# Side chains at a minibinder interface with a HicB antitoxin

A histidine stands among the leucines of a helix, a polar ring on a largely oily surface next to an exposed strand edge. This site belongs to our target, a type II toxin-antitoxin system HicB family antitoxin from Chloroflexota.

Target sequence: MYYAIRVQGHLGPSWQDRFGGLCIEQQETGTTLLSGTLPDQAALHGVLLQIIRLGLTLLSLETSEAPHETGDDL

Starting minibinder, 82 residues: SMFRRILNELLSSGAPPENFEKNAEGVLRYARRKRREGRRFSRPVAEVFTTFLKIFLAYARIKGDKRLERVAEEALRALASQ

The predicted pose of the binder on its target:
């Protein structure tokens, strides 16, 4: 399932491996977007736990169905 | 469910409890916005938020943190009203 997770705070792209391989993109408003697919709920729980441990604040968590899988084929 | 494992990790970690409160408030605000928009959380998101809020509530009761307890209870109530 594809997720788009926005958090308040800065998170450098070197953290990508610690966040299930999610793409990390710094936004202009001092927020960070984590985006990509996660294989199961355990991975999603792990990502949210890591957000909490690092002192980041969840702003939004959106999900979408399979249509974004076409990007993975490229 | 990985509830007990996550709770034990938070109890043993040095994570500051105000992060738990900020995130519980964030979920509460987000749930209220979804309701104003006539939208609901997807099932996977609602389940994860509920699990973490229940963990925050359990943590708060063990530590005697009344502020976190109140916020977590309010956030759980907001999720349940969807």
């Amino acid at each position: 399932m594809y997720y788009a997770i926005r958090v308040q705070g800065h998170l450098g792209p070197s953290w990508q491996d610690r966040f299930g391989g999610l793409c990390i993109e710094q936004q202009e408003t001092g927020t960070t977007l984590l985006s990509g697919t996660l294989p199961d709920q355990a991975a999603l729980h792990g990502v949210l736990l890591q957000i909490i441990r690092l002192g980041l604040t969840l702003l939004s968590l959106e999900t979408s169905e399979a249509p974004h899988e076409t990007g993975d084929d490229l | 469910s990985m509830f007990r494992r996550i709770l034990n990790e938070l109890l043993s970690s040095g994570a500051p409890p105000e992060n738990f409160e900020k995130n519980a408030e964030g979920v509460l605000r987000y749930a209220r916005r979804k309701r104003r928009e006539g939208r609901r959380f997807s099932r996977p998101v609602a389940e994860v938020f509920t699990t973490f809020l229940k963990i925050f509530l359990a943590y708060a009761r063990i530590k005697g943190d009344k502020r976190l307890e109140r916020v977590a209870e309010e956030a759980l109530r907001a999720l349940a009203s969807q």

Every complex here is a computed model, and every binding outcome is a prediction drawn from it, with nothing measured. Each step makes one binder mutation in the baseline, the best design so far.

## The face of the target helix

What happens with V to N at position 48, in binder helix 3? Computed binding goes down. Valine rests against target L44, H45 and L48, whereas asparagine hydrogen-bonds to H45 and loses L48. The new bond probably cannot repay the cost of burying an amide.

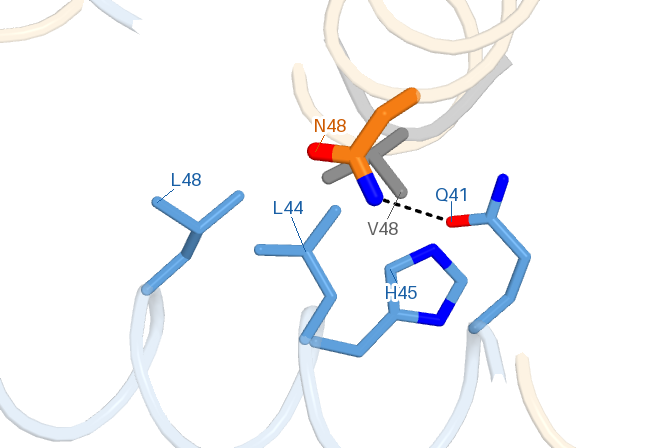
V to N at position 48, with the old side chain in gray, the new in orange, and target Q41, L44, H45 and L48 in blue. These views use one predicted model apiece and draw its polar contacts as dashes; the description keeps to bonds found in a majority of the models.

How does F to V at position 20, in helix 2, fare? It is predicted to be very helpful, and it joins the baseline. Phenylalanine leans on target I52, which valine hardly reaches. However, binder N19 now meets I52, and binder K22 bonds to the backbone of target G55. Removing the ring may let these neighbors settle closer.

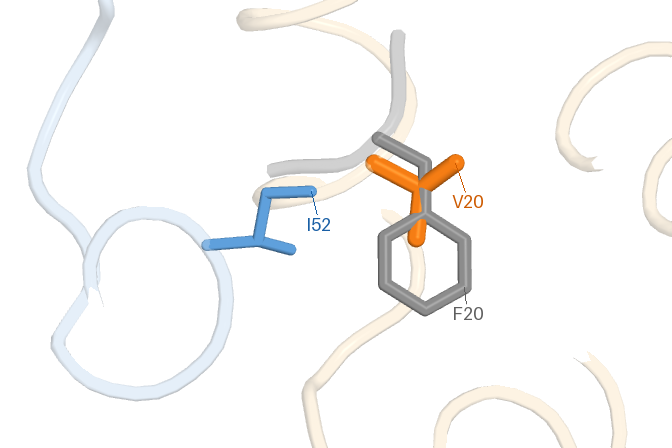
F to V at position 20, beside target I52.

And I to R at position 6, in helix 1? This mutation is predicted to be harmful. Arginine trades isoleucine's packing against target H45 for a hydrogen bond to the backbone of target A42. A charged group seems poorly suited to this mostly nonpolar face.

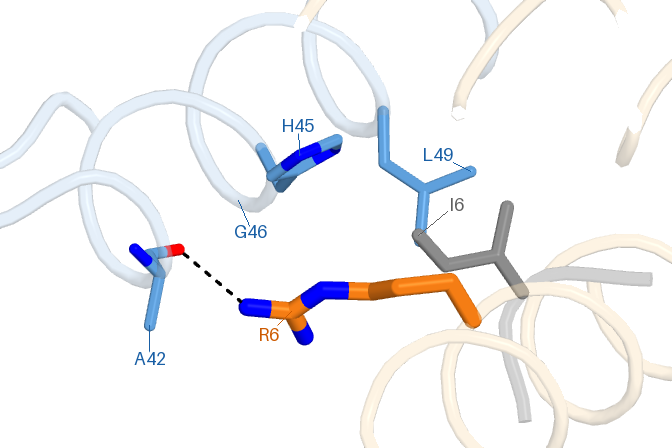
I to R at position 6, with target A42, H45, G46 and L49.

## The loop and the groove beside the helix

Does K to R at position 22, in helix 2, matter when the charge stays the same? Yes, computed binding falls. Lysine lies against target G55 and bonds to its backbone, while arginine bonds to target T57 instead. The hold on the loop may be the more valuable one.

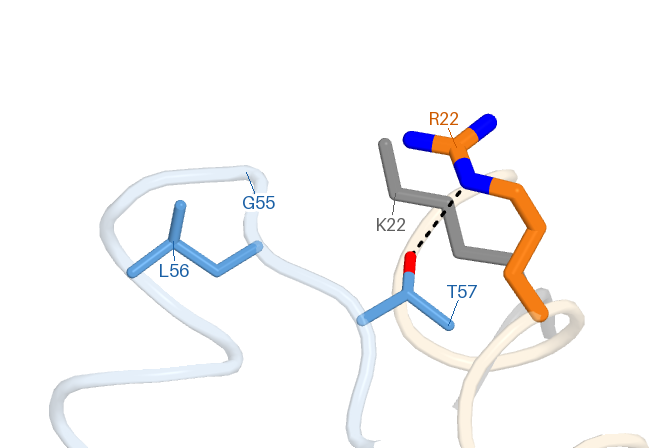
K to R at position 22, with target G55, L56 and T57.

What would you expect from V to K at position 48? It is predicted to be severely damaging. Lysine reaches target Q41, L44 and H45 but gives up target L48, and binder P44 loses its backbone bond to Q41. Although lysine bonds to Q41 itself, burying a charge here probably costs even more than burying an amide.

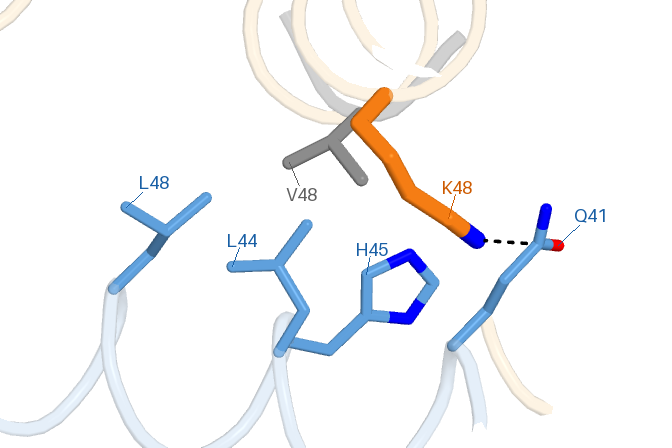
V to K at position 48, among target Q41, L44, H45 and L48.

What about V to I at position 48? The mutation is predicted to be tolerated, with no gain, so valine stays. Isoleucine keeps target L44 and L48 and adds H45. Of the replacements tried here, only this one preserves both nonpolar character and contact with target L48, which likely explains the difference.

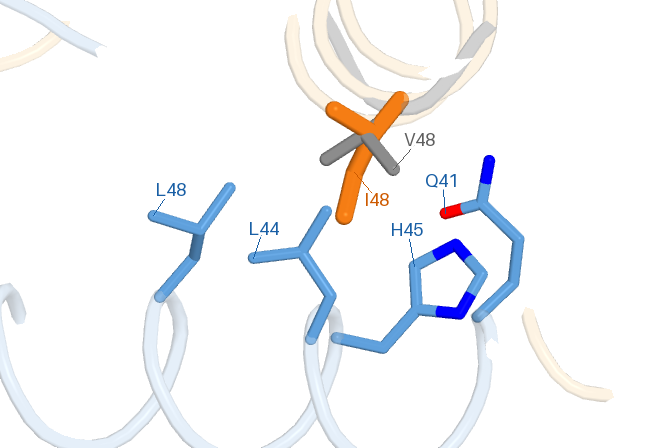
V to I at position 48, among target Q41, L44, H45 and L48.

What does an added hydroxyl do, in F to Y at position 49 of helix 3? Computed binding drops sharply. Both rings touch target L58 and L61, but binder Y30 loses its packing and backbone hydrogen bond with L61. The larger, more polar ring may disturb this neighbor.

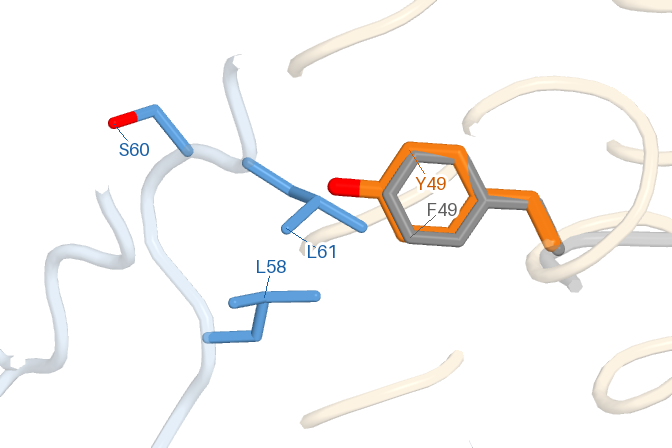
F to Y at position 49, with target L58, S60 and L61.

How about E to V at position 47, on the same helix? It is predicted to be harmless, and the baseline stands. Glutamate hydrogen-bonds to target Q41, which valine only grazes. That bond appears to be worth little, perhaps because water can replace it.

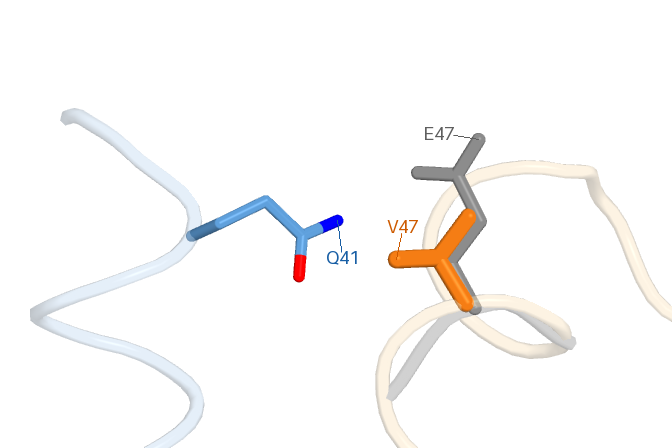
E to V at position 47, beside target Q41.

## The strand edge and the rim

What follows from G to F at position 26, in helix 2? Computed binding goes down steeply. Glycine scarcely meets target L58, while phenylalanine covers L58, L59 and S60. Elsewhere, binder L10 leaves target L49, binder N19 stops packing against target I52, and binder K22 loses its loop bond. The ring plausibly wedges the partners apart.

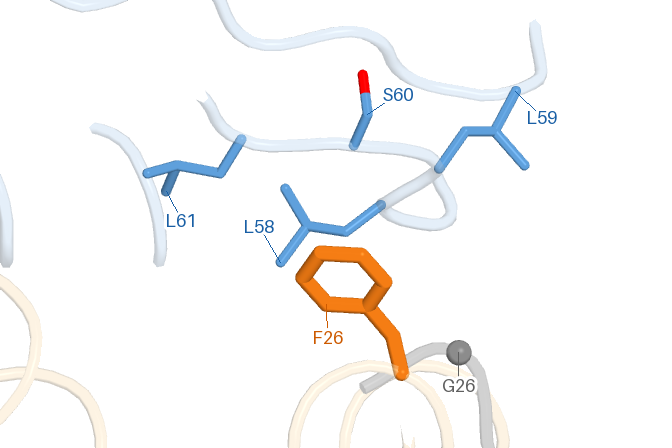
G to F at position 26, with target L58, L59, S60 and L61.

Does R to M at position 33, farther along helix 2, make a difference? Predicted binding holds level, and arginine is retained. Its hydrogen bond to the backbone of target L59 disappears, and methionine finds no lasting partner on the target, so this bond seems dispensable.

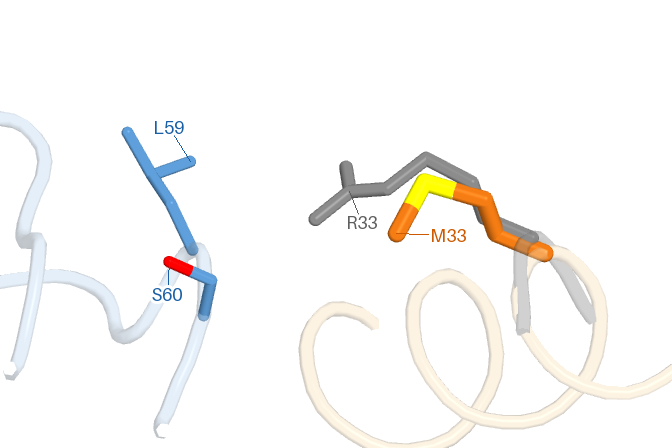
R to M at position 33, near target L59 and S60.

What of E to H at position 47? It is predicted to be tolerated, without displacing the baseline. Like valine, histidine loses the bond to target Q41 and only brushes that residue, again suggesting that this position contributes little.

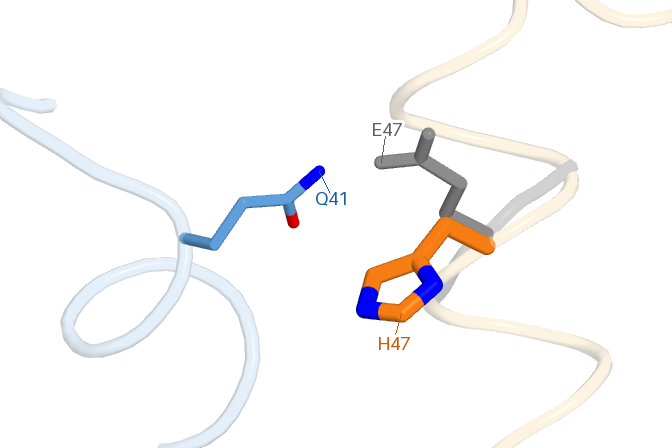
E to H at position 47, beside target Q41.

Where does Y to E at position 30, in helix 2, lead? It is predicted to be very harmful. Glutamate still touches target S60 and bonds to the backbone of target L61, but it loses the ring's packing on L61 and brings a negative charge close to target E62. Lost packing and repulsion probably both count.

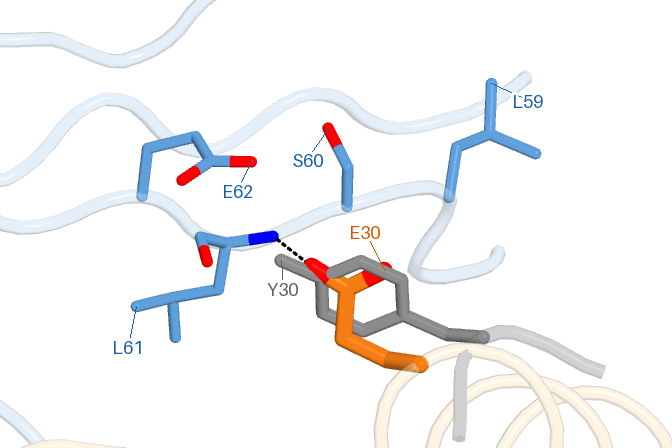
Y to E at position 30, with target L59, S60, L61 and E62.

And if the mutation is Y to F at position 30? Computed binding goes down, though less than with glutamate. The ring still lies on target S60 and L61, but without its hydroxyl the bond to the L61 backbone is gone. Together, these steps suggest that tyrosine's ring and hydroxyl each contribute.

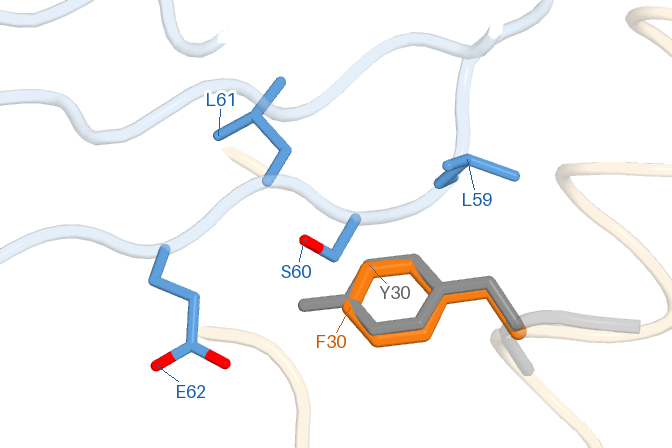
Y to F at position 30, with target L59, S60, L61 and E62.

## Around the target's leucines

What happens with E to Q at position 9, in helix 1? The change is predicted to be harmless, and glutamate remains. Glutamine keeps the contact with target L49 but gives up the salt bridge to target R53. Ion pairs near water often add little, which may be the case here.

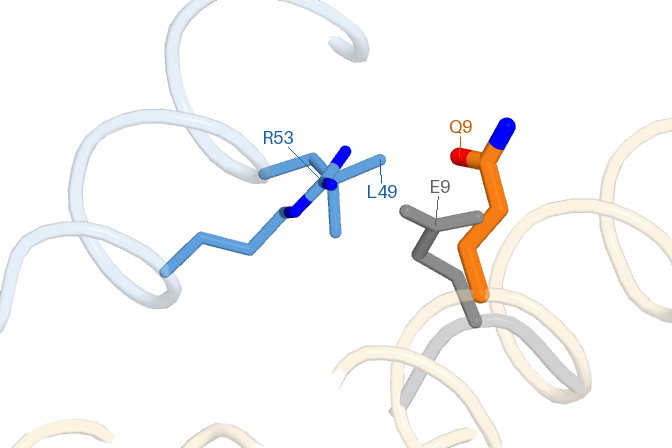
E to Q at position 9, with target L49 and R53.

How does F to L at position 49 compare? It is predicted to be advantageous, and it enters the baseline alongside V20. Leucine only skims target L58 and L61, where phenylalanine packs against both, so the contacts do not explain the gain. Relief from crowding is one possibility, and it would also fit the tyrosine result.

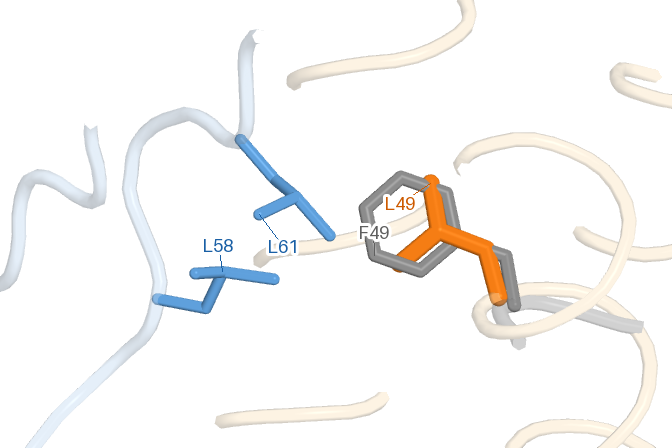
F to L at position 49, with target L58 and L61.

On this baseline, what does K to R at position 22 do? Computed binding is essentially unchanged, so lysine stays. This time arginine keeps the bond to the backbone of target G55 while adding a bond to target T57. The contrast with the earlier step supports the idea that the loop bond matters.

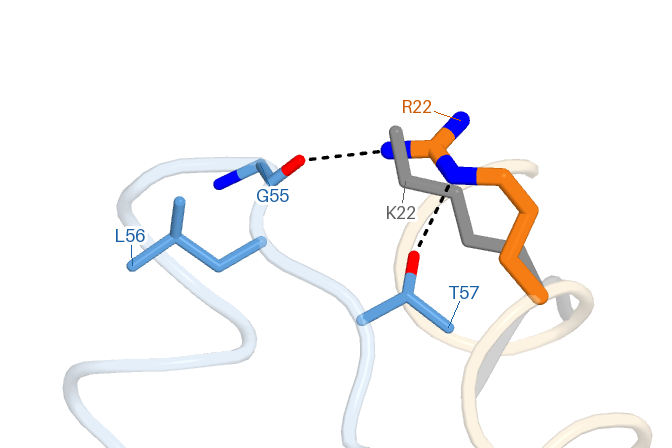
K to R at position 22, near target G55, L56 and T57.

What would you predict for L to W at position 10, in helix 1? Computed binding falls a long way. Tryptophan keeps target L49 and reaches target I52 too. Yet binder E9 and K34 lose their salt bridges, and binder K22 loses its bond to target G55. Such scattered losses suggest that the bulky ring shifts the whole binder.

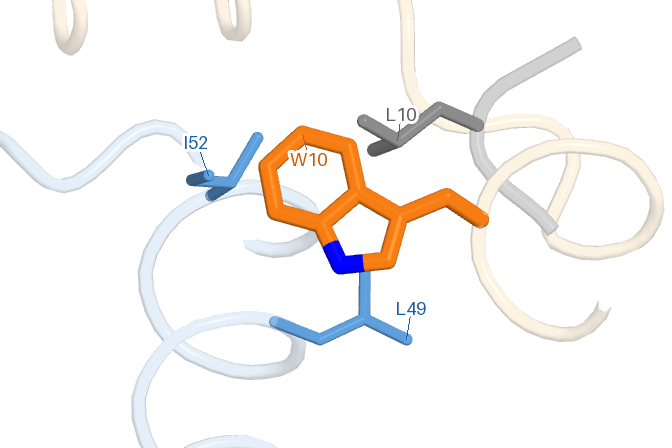
L to W at position 10, with target L49 and I52.

And I to R at position 6, now with leucine at binder position 49? It is again predicted to be damaging. Arginine preserves the packing on target H45 and L49 and bonds to the backbone of target A42, but the salt bridges of binder E9 and K34 vanish, as does the backbone bond of binder P44. On both baselines, a compact nonpolar residue seems to fit better.

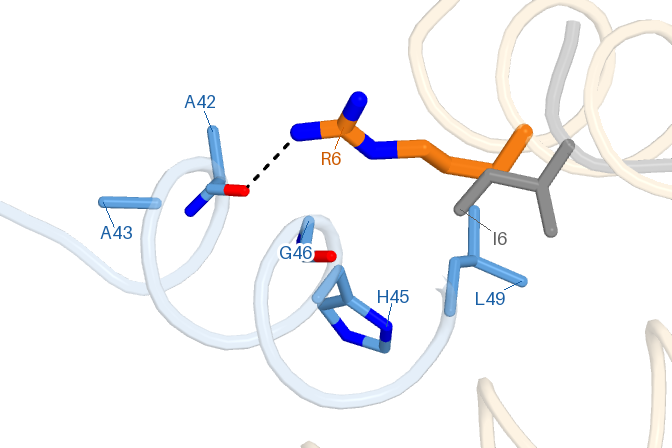
I to R at position 6, with target A42, A43, H45, G46 and L49.

## The whole interface

The best design carries F to V at position 20 and F to L at position 49. Its predicted binding is far better than that of the start, and its interface is modelled with confidence.

Final sequence: SMFRRILNELLSSGAPPENVEKNAEGVLRYARRKRREGRRFSRPVAEVLTTFLKIFLAYARIKGDKRLERVAEEALRALASQ

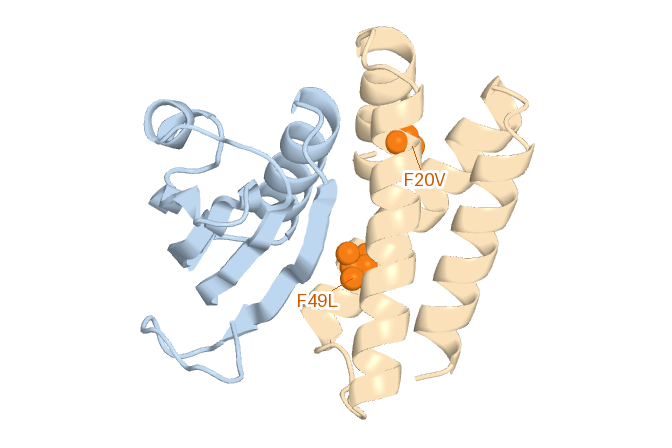
The final complex, with the target in pale blue, the binder in pale orange, and the changed side chains V20 and L49 as orange spheres.

So what does this target want? Against its helix, the predictions favor moderately sized nonpolar side chains: isoleucine at binder position 6, leucine at 10, and valine or isoleucine at 48. Binder F52 and F56 also cover this face, though no step tests them.

Along the loop and strand, they favor hydrogen bonds to the target backbone, from binder K22 to target G55 and from binder Y30 to target L61, with the tyrosine ring packed alongside. Binder N19 and N23 make similar bonds but are untested. Binder positions 9, 33 and 47 tolerate the replacements tried.

The predictions also favor restraint in size, with valine at binder position 20, glycine at 26 and leucine at 49. They argue against aromatic rings at those positions or at 10, polar or charged groups at 48, arginine at 6, and a negative charge at 30 beside target E62.